The target is a bacterial glutamyl-tRNA amidotransferase.

Target sequence: MQSIKEKINGDLTSSMKAKDAVKVSALRLVLSAIKNREIEFRGAGKMKLTDSLPDADVMQVLSGMAKQRRESIEMFEQGGRHDLSEKEAAELNILMSYLPQQLSEKDVEKVVVEIIKETSATGIKDMGQVMKLVMAKVAGKADGKMVSEVVRRNLN

Starting binder sequence: EEEEEEEEEEEEDAAARKQLKPYRLLFRFRKAVKKRLRRRALRRMSRRERRRLRVRLARLLAALYENVMAGKPVSAVYELFDAAA

Backbone model:
């Protein structure tokens, strides 16, 4: 079974052969971010020098980069810079292609309701606990902003 | 030969950090802009004043982005931010 990091490396090679400069640039940045996370884990004693970052952590890196792209798109639109917003959106689309199919709001709500029931959560005071458990279960498959809205709605 | 492998890994680590440095700067700046837009002091500003500030900070972020991606000095980033403040 091919890891996400391995797929990205292979796609980088293919993109270089195809001379797809935008994709090459995006994939190199992703690999650099993965490497940076590996450096962090080595410094924290969480993995050995020769270990590769697991898929779960690669998905977290990709999700964080995607969140940053969405935030930049919003800011560039507010500044009237649609040209920069479009550049960010193209990179966002590349990042999203490596994440598992995203859960619908309905699918996320099912997970949230189950976790609220399992934890006997009753209100906003439990928001942090519920969010932690939901994000662990949906890791990389749902936008954190949408998840938080669903959780808040179900904890009223 | 183990030394060569370890030295190559350090060079790869340094290259990754260098490639990510512009994006770390942009990330910090975007977070600072978001924090400024959420400060309680903005509650005293009119809706129009808040909108003007938001647009000005967004334009500053766009200018910063362009300078960083073009490889322009970090000092120019500071001057743009100070002028907007």
């Amino acid at each position: 079974m091919q890891s996400i990091k391995e797929k990205i490396n292979g796609d980088l090679t293919s993109s270089m052969k195809a001379k797809d400069a935008v994709k090459v640039s995006a994939l190199r940045l992703v690999l650099s971010a993965i490497k940076n996370r590996e450096i962090e884990f080595r410094g924290a004693g969480k993995m050995k020098l020769t270990d590769s970052l697991p898929d779960a952590d690669v998905m977290q890196v990709l999700s964080g980069m995607a969140k940053q792209r969405r935030e930049s798109i919003e800011m560039f639109e507010q500044g009237g810079r649609h040209d920069l917003s479009e550049k960010e959106a193209a990179e966002l689309n590349i990042l999203m292609s490596y994440l598992p199919q995203q859960l619908s709001e309905k699918d996320v709500e099912k997970v949230v309701v189950e976790i609220i029931k399992e934890t006997s959560a009753t209100g906003i005071k439990d928001m942090g606990q519920v969010m932690k458990l939901v994000m662990a279960k949906v890791a990389g498959k749902a936008d954190g902003k949408m998840v938080s809205e669903v959780v808040r709605r179900n904890l009223n | 030969e183990e030394e060569e492998e370890e030295e190559e890994e350090e060079e790869e680590d340094a290259a990754a950090r260098k490639q990510l440095k512009p994006y770390r700067l942009l990330f910090r700046f975007r977070k600072a802009v978001k924090k400024r837009l959420r400060r309680r002091a903005l509650r005293r500003m009119s809706r129009r004043e808040r909108r003007r500030l938001r647009v000005r900070l967004a334009r500053l972020l766009a200018a910063l982005y362009e300078n960083v991606m073009a490889g322009k000095p970090v000092s120019a980033v500071y001057e743009l931010f100070d002028a907007a403040a």

All structures and changes in binding described here come from computation, not measurement.

Q: What happens in the first round, with methionine in place of the binder's Glu9 and threonine in place of Val55?

A: The variant ranks lower, so the starting design remains the parent sequence. Glu9, in the first helix, only grazes target Leu49, and Val55, in the second, only brushes target Gln78 and Gly79. The variant has no reliable pose, and such marginal contacts do not explain the decline.

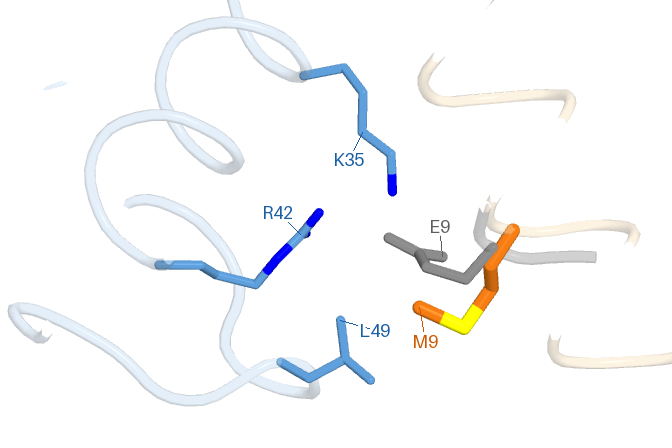
Methionine in place of Glu9, overlaid on the earlier pose near target Lys35, Arg42 and Leu49, with the old side chain gray, the new one orange and target residues blue. Throughout, dashed lines are the polar contacts of just the one model drawn; the text goes by what most predictions agree on, which may be fewer bonds.

Q: How does the binder fare with asparagine in place of Phe27 and methionine in place of Tyr65?

A: It underperforms badly in silico. Phe27 rests against target Gln68, and Tyr65 against target Phe76 and Leu84. The variant cannot be placed with confidence, but losing these broad aromatic surfaces plausibly costs packing.

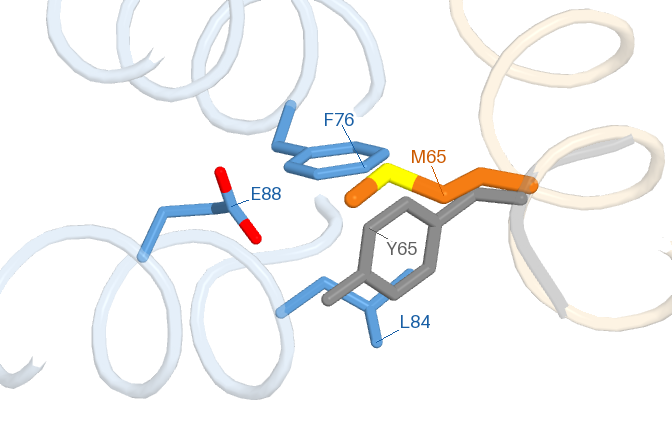
Methionine in place of Tyr65, with target Phe76, Leu84 and Glu88.

Q: What about glycine in place of Ala58 and tyrosine in place of Leu61, both in the second helix?

A: The modelled interface improves greatly, and this becomes the parent sequence. Tyr61 keeps leucine's packing against target Met75 and Phe76 and also reaches target Ser72, forming a hydrogen bond. A ring tipped with a hydroxyl suits this nonpolar patch with a polar edge. Gly58 only skims target Met75 and Gly79, whereas alanine packs against Met75 and Gln78, and binder Phe27 leaves target Gln68. Glycine may make room for the ring, but neither mutation is tested alone.

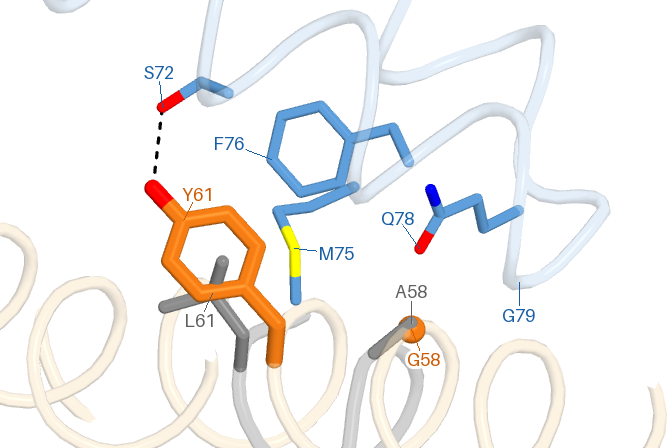
Tyrosine in place of Leu61 and glycine in place of Ala58, with target Ser72, Met75 and Phe76.

Q: What follows from arginine in place of Tyr23 and methionine in place of Arg30, both in the first helix?

A: The pair is computed to be unfavorable. Tyr23 lies against target Leu29 and Arg69. Arginine gains salt bridges to target Glu88 and Glu91, but leaves Leu29 and brings positive charge close to Arg69. Met30 retains only target Met75, giving up Arg30's contact with Gln68, salt bridge to Glu71 and hydrogen bond to Ser72.

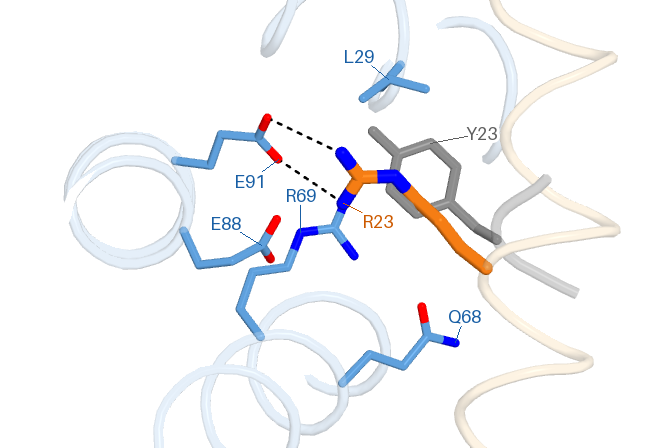
Arginine in place of Tyr23, with target Leu29, Arg69, Glu88 and Glu91.

Q: And arginine in place of Tyr23 together with glutamate in place of Gln19?

A: This is a poorer predicted binder than the parent sequence. Arg23 again bridges to the target's glutamates while crowding its Arg69. Glu19 touches target Leu29 but lacks glutamine's hydrogen bond to target Ser32, which binder Ala16 also leaves. The new salt bridges apparently fail to compensate.

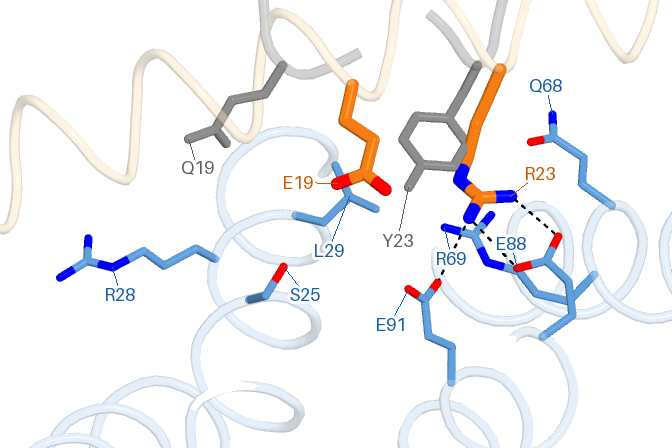
Arginine in place of Tyr23 and glutamate in place of Gln19, with target Leu29, Arg69, Glu88 and Glu91.

Q: What comes of leucine in place of Met45 and aspartate in place of Glu66?

A: The modelled interface deteriorates. Binder position 45, in a loop, has no lasting target contact either way. Asp66 keeps the salt bridge to target Arg81 but loses glutamate's contact with Leu84. The pose shifts, separating binder Asp13 from its charged partner, target Lys35, and binder Leu20 from target Ser32 and Ala33. The shorter acid may pull the binder out of position.

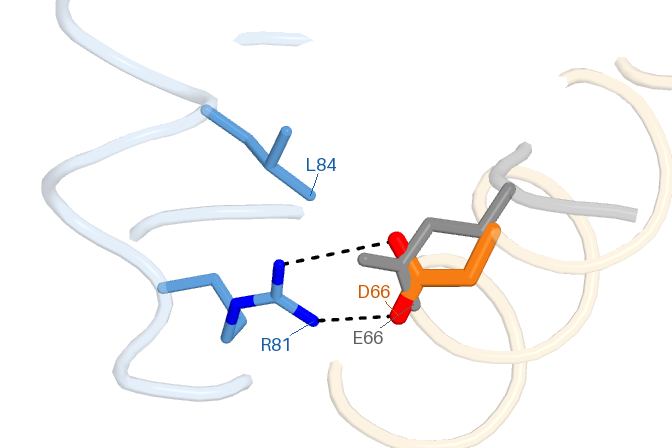
Aspartate in place of Glu66, with target Arg81 and Leu84.

Q: How do arginine in place of Gln19 and histidine in place of Arg30 perform?

A: They underperform in silico. Arg19 trades target Ser32 for a hydrogen bond to Ser25, contact with Leu29 and a salt bridge to Glu91. His30 still touches target Glu71 and Met75, but without the salt bridge or the hydrogen bond to Ser72. Shorter and mostly uncharged, histidine is probably a weak substitute here.

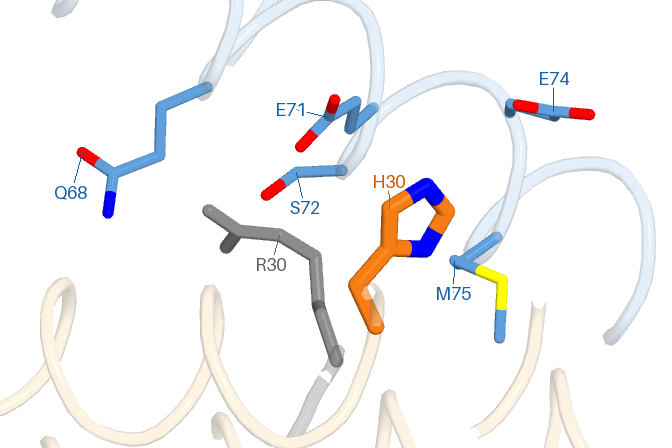
Histidine in place of Arg30, with target Glu71, Ser72 and Met75.

Q: What is the effect of tryptophan in place of Ala16 and phenylalanine in place of Ala62?

A: The variant ranks far lower. Ala16 sits against target Ser32 and Lys35, and Ala62 against target Phe76 and Arg81. No dependable pose emerges, suggesting that at least one of these close approaches lacks room for a ring.

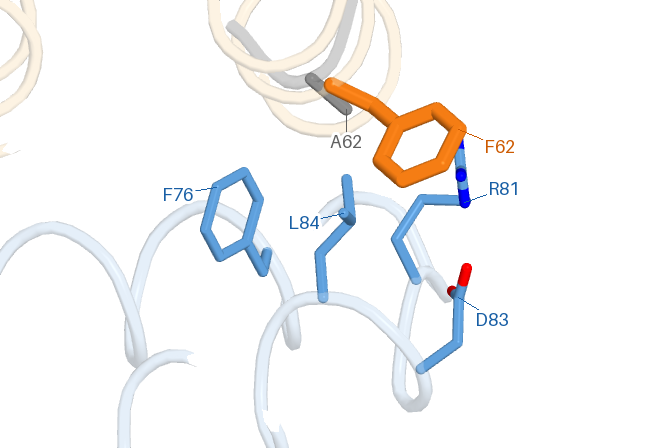
Phenylalanine in place of Ala62, overlaid on the earlier pose near target Phe76, Arg81 and Leu84.

Q: What about tryptophan in place of Tyr23 and asparagine in place of Tyr65?

A: These mutations are computed to be highly unfavorable, and the pose is uncertain. Tryptophan may be too bulky for tyrosine's spot against target Leu29 and Arg69, while small, polar asparagine seems ill suited to covering target Phe76 and Leu84.

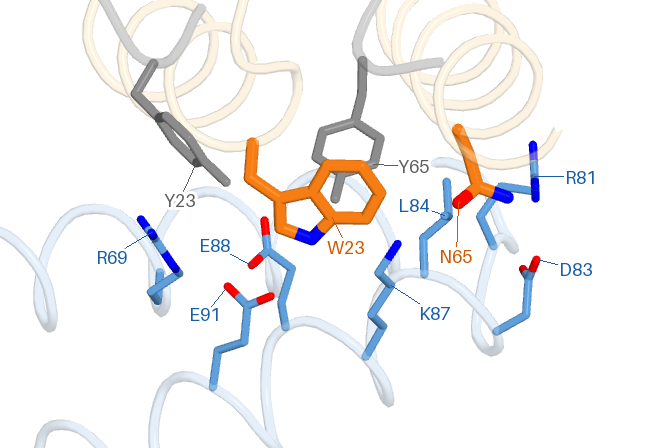
Tryptophan in place of Tyr23 and asparagine in place of Tyr65, overlaid on the earlier pose near target Arg69, Leu84 and Glu88.

Q: How does a round with glutamate in place of Asp13 and arginine in place of Lys34 turn out?

A: It ranks about level, and the parent sequence is kept. Both mutations preserve charge. Arg34 maintains the salt bridge to target Glu71. Glu13 still touches target Ile39 but drops the bridge to Lys35, and binder Leu20 leaves target Leu29, so those contacts seem dispensable here.

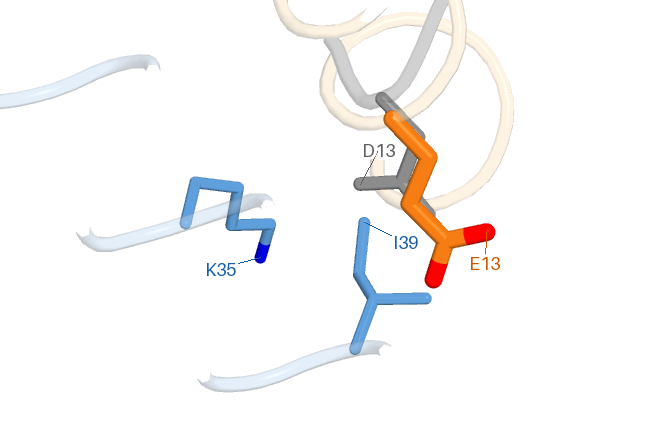
Glutamate in place of Asp13, with target Lys35 and Ile39.

Q: What happens with tyrosine in place of Gly58 and asparagine in place of Tyr61?

A: The modelled interface deteriorates sharply, leaving no trustworthy pose. Asparagine probably cannot span target Ser72, Met75 and Phe76 as Tyr61 does, and a ring at binder position 58 may collide with the target around Met75 and Gly79.

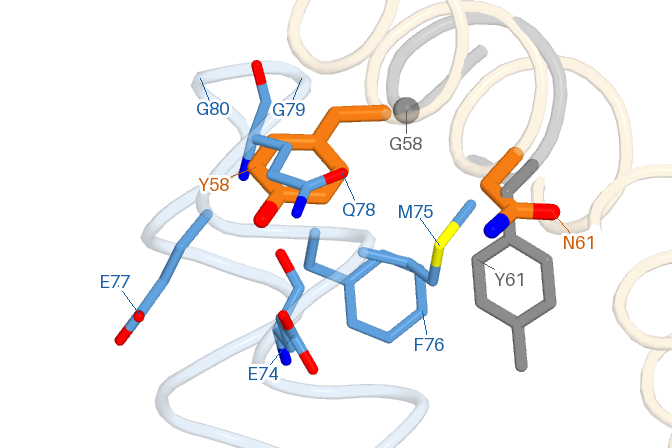
Tyrosine in place of Gly58 and asparagine in place of Tyr61, overlaid on the earlier pose near target Met75, Phe76 and Gly79.

Q: And histidine in place of Gln19 with threonine in place of Tyr61?

A: The result is a much poorer predicted binder. His19 loses target Ser32 and finds no steady partner. Thr61 still touches target Met75 and Phe76 but no longer bonds to Ser72, suggesting that a hydroxyl needs tyrosine's reach. Packing by binder Ala16, Leu20 and Arg30 also thins.

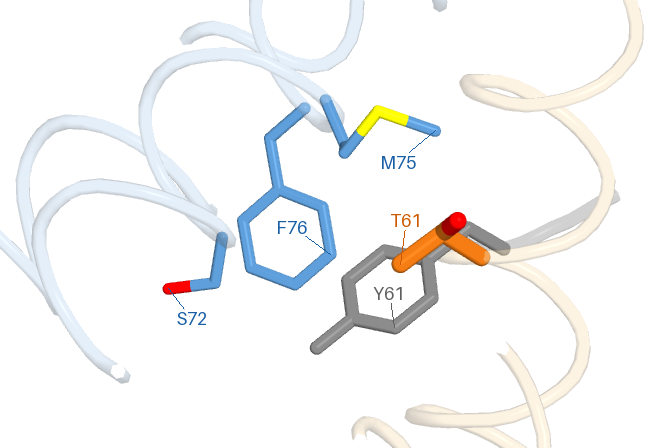
Threonine in place of Tyr61, with target Ser72, Met75 and Phe76.

Q: What do tyrosine in place of Ala16 and histidine in place of Arg30 do?

A: They underperform by a wide margin in silico. Tyr16 lies against target Ser25, Arg28 and Leu29 instead of Ser32 and Lys35, as though too large for alanine's site. His30 hydrogen-bonds to target Glu71, but neither it nor binder Lys34 forms a salt bridge there, and the bond to target Ser72 is gone.

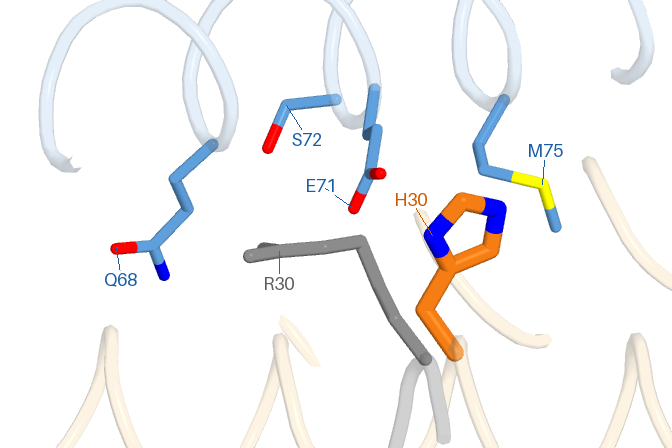
Histidine in place of Arg30, with target Glu71, Ser72 and Met75.

Q: What about alanine in place of the binder's Arg28 and arginine in place of its Ala32?

A: The variant ranks higher and becomes the parent sequence. Neither of these first-helix positions touches the target steadily before or after, and binder Glu66 loses its contact with target Leu84. The contacts do not explain the gain, though moving a charge along the helix might affect the binder's own fold.

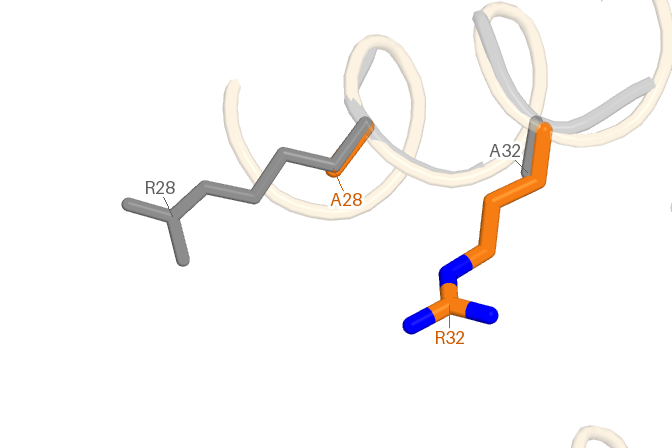
Alanine in place of Arg28 and arginine in place of Ala32, with no target residue near enough to draw.

Q: On this parent sequence, how do arginine in place of Tyr23 and alanine in place of Leu57 fare?

A: They are computed to be unfavorable. Binder position 57 only grazes target Met75 with either side chain. Arg23 again exchanges target Leu29 for salt bridges beside the like-charged Arg69. Binder Arg17 gains contacts with target Ser32 and Asn36, but Asp13 leaves target Ile39, Ala16 leaves Ser32 and Gln19 loses its hydrogen bond.

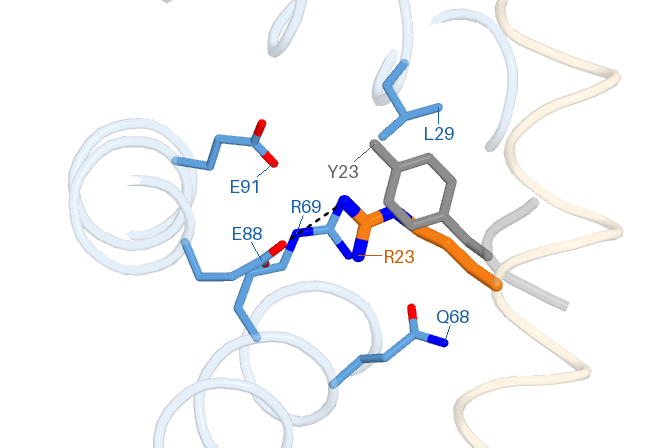
Arginine in place of Tyr23, with target Leu29, Arg69, Glu88 and Glu91.

Q: What if arginine in place of Tyr23 accompanies aspartate in place of Glu66?

A: The design ranks lower. Asp66 holds on to target Arg81, but the pose shifts, as in the earlier round with this aspartate. Arg23 now touches target Gln68 instead of Leu29 and Arg69, while binder Asp13 loses target Lys35 and Ile39. Either mutation could drive the displacement.

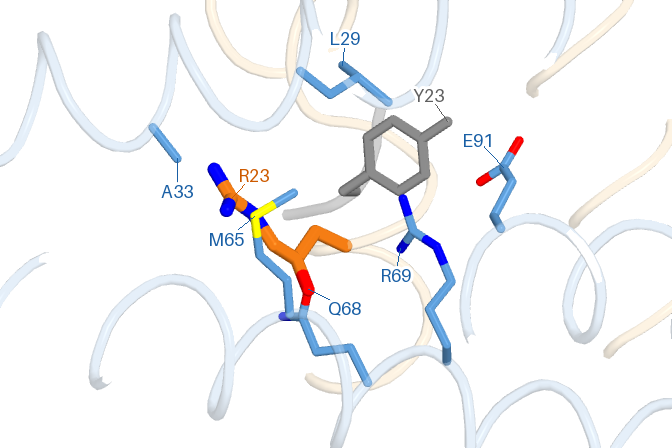
Arginine in place of Tyr23, with target Leu29, Gln68 and Arg69.

Q: How does the current parent sequence respond to arginine in place of Tyr23 and methionine in place of Arg30?

A: It becomes a far poorer predicted binder. Arg23 again reaches target Glu88 and Glu91 while sitting near Arg69, and Met30 keeps only target Met75, forfeiting the polar links to Glu71 and Ser72. Binder Asp13, Ala16 and Gln19 also lose contacts, which may explain why the drop is larger than on the earlier parent sequence.

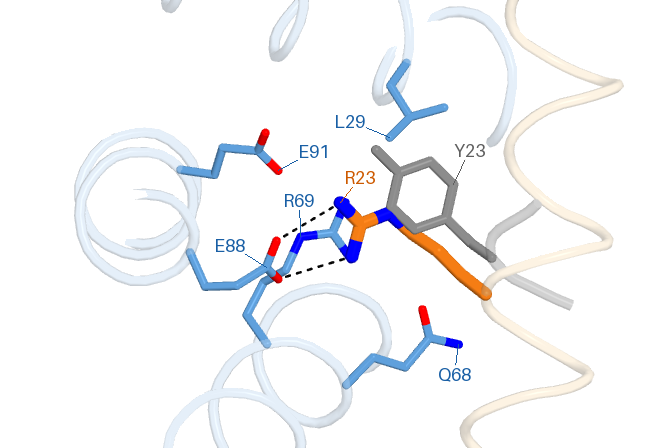
Arginine in place of Tyr23, with target Leu29, Arg69, Glu88 and Glu91.

The best design carries Ala28, Arg32, Gly58 and Tyr61, and ranks far above the start, with a confidently predicted interface.

Its sequence: EEEEEEEEEEEEDAAARKQLKPYRLLFAFRKRVKKRLRRRALRRMSRRERRRLRVRLGRLYAALYENVMAGKPVSAVYELFDAAA

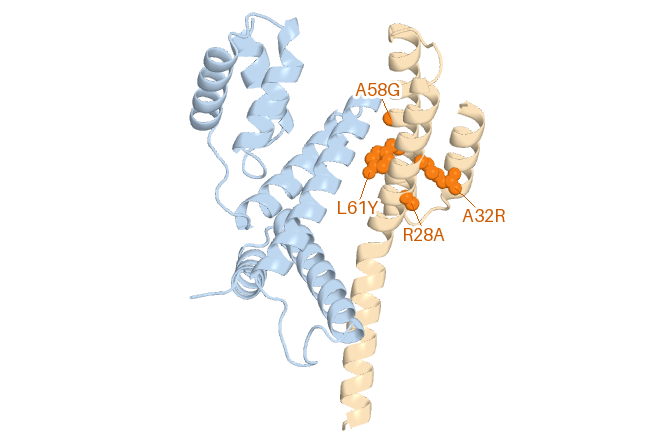
The final complex, with the target pale blue, the binder pale orange and side chains that differ from the start as orange spheres.

Q: What do the predictions favor in a binder for this target?

A: Because mutations come in pairs, each preference is an inference. On the binder's second helix, the predictions favor Tyr61 spanning target Ser72, Met75 and Phe76, small residues at 58 and 62, aromatic Tyr65 against target Phe76 and Leu84, and Glu66 reaching target Arg81.

On the first helix, they favor a small residue at 16, Gln19 bonding to target Ser32, Tyr23 against target Leu29 and Arg69, and Arg30 engaging target Glu71 and Ser72. Leu20 supplies packing around target Ala33, and either acid at 13 and either lysine or arginine at 34 appear acceptable. Ala28 and Arg32 are favored together despite lying off the interface.

The predictions argue against rings at 16, 58 or 62, short polar residues at 61 or 65, a shorter acid at 66, and replacing Arg30. They also disfavor arginine at 23, even when it adds salt bridges.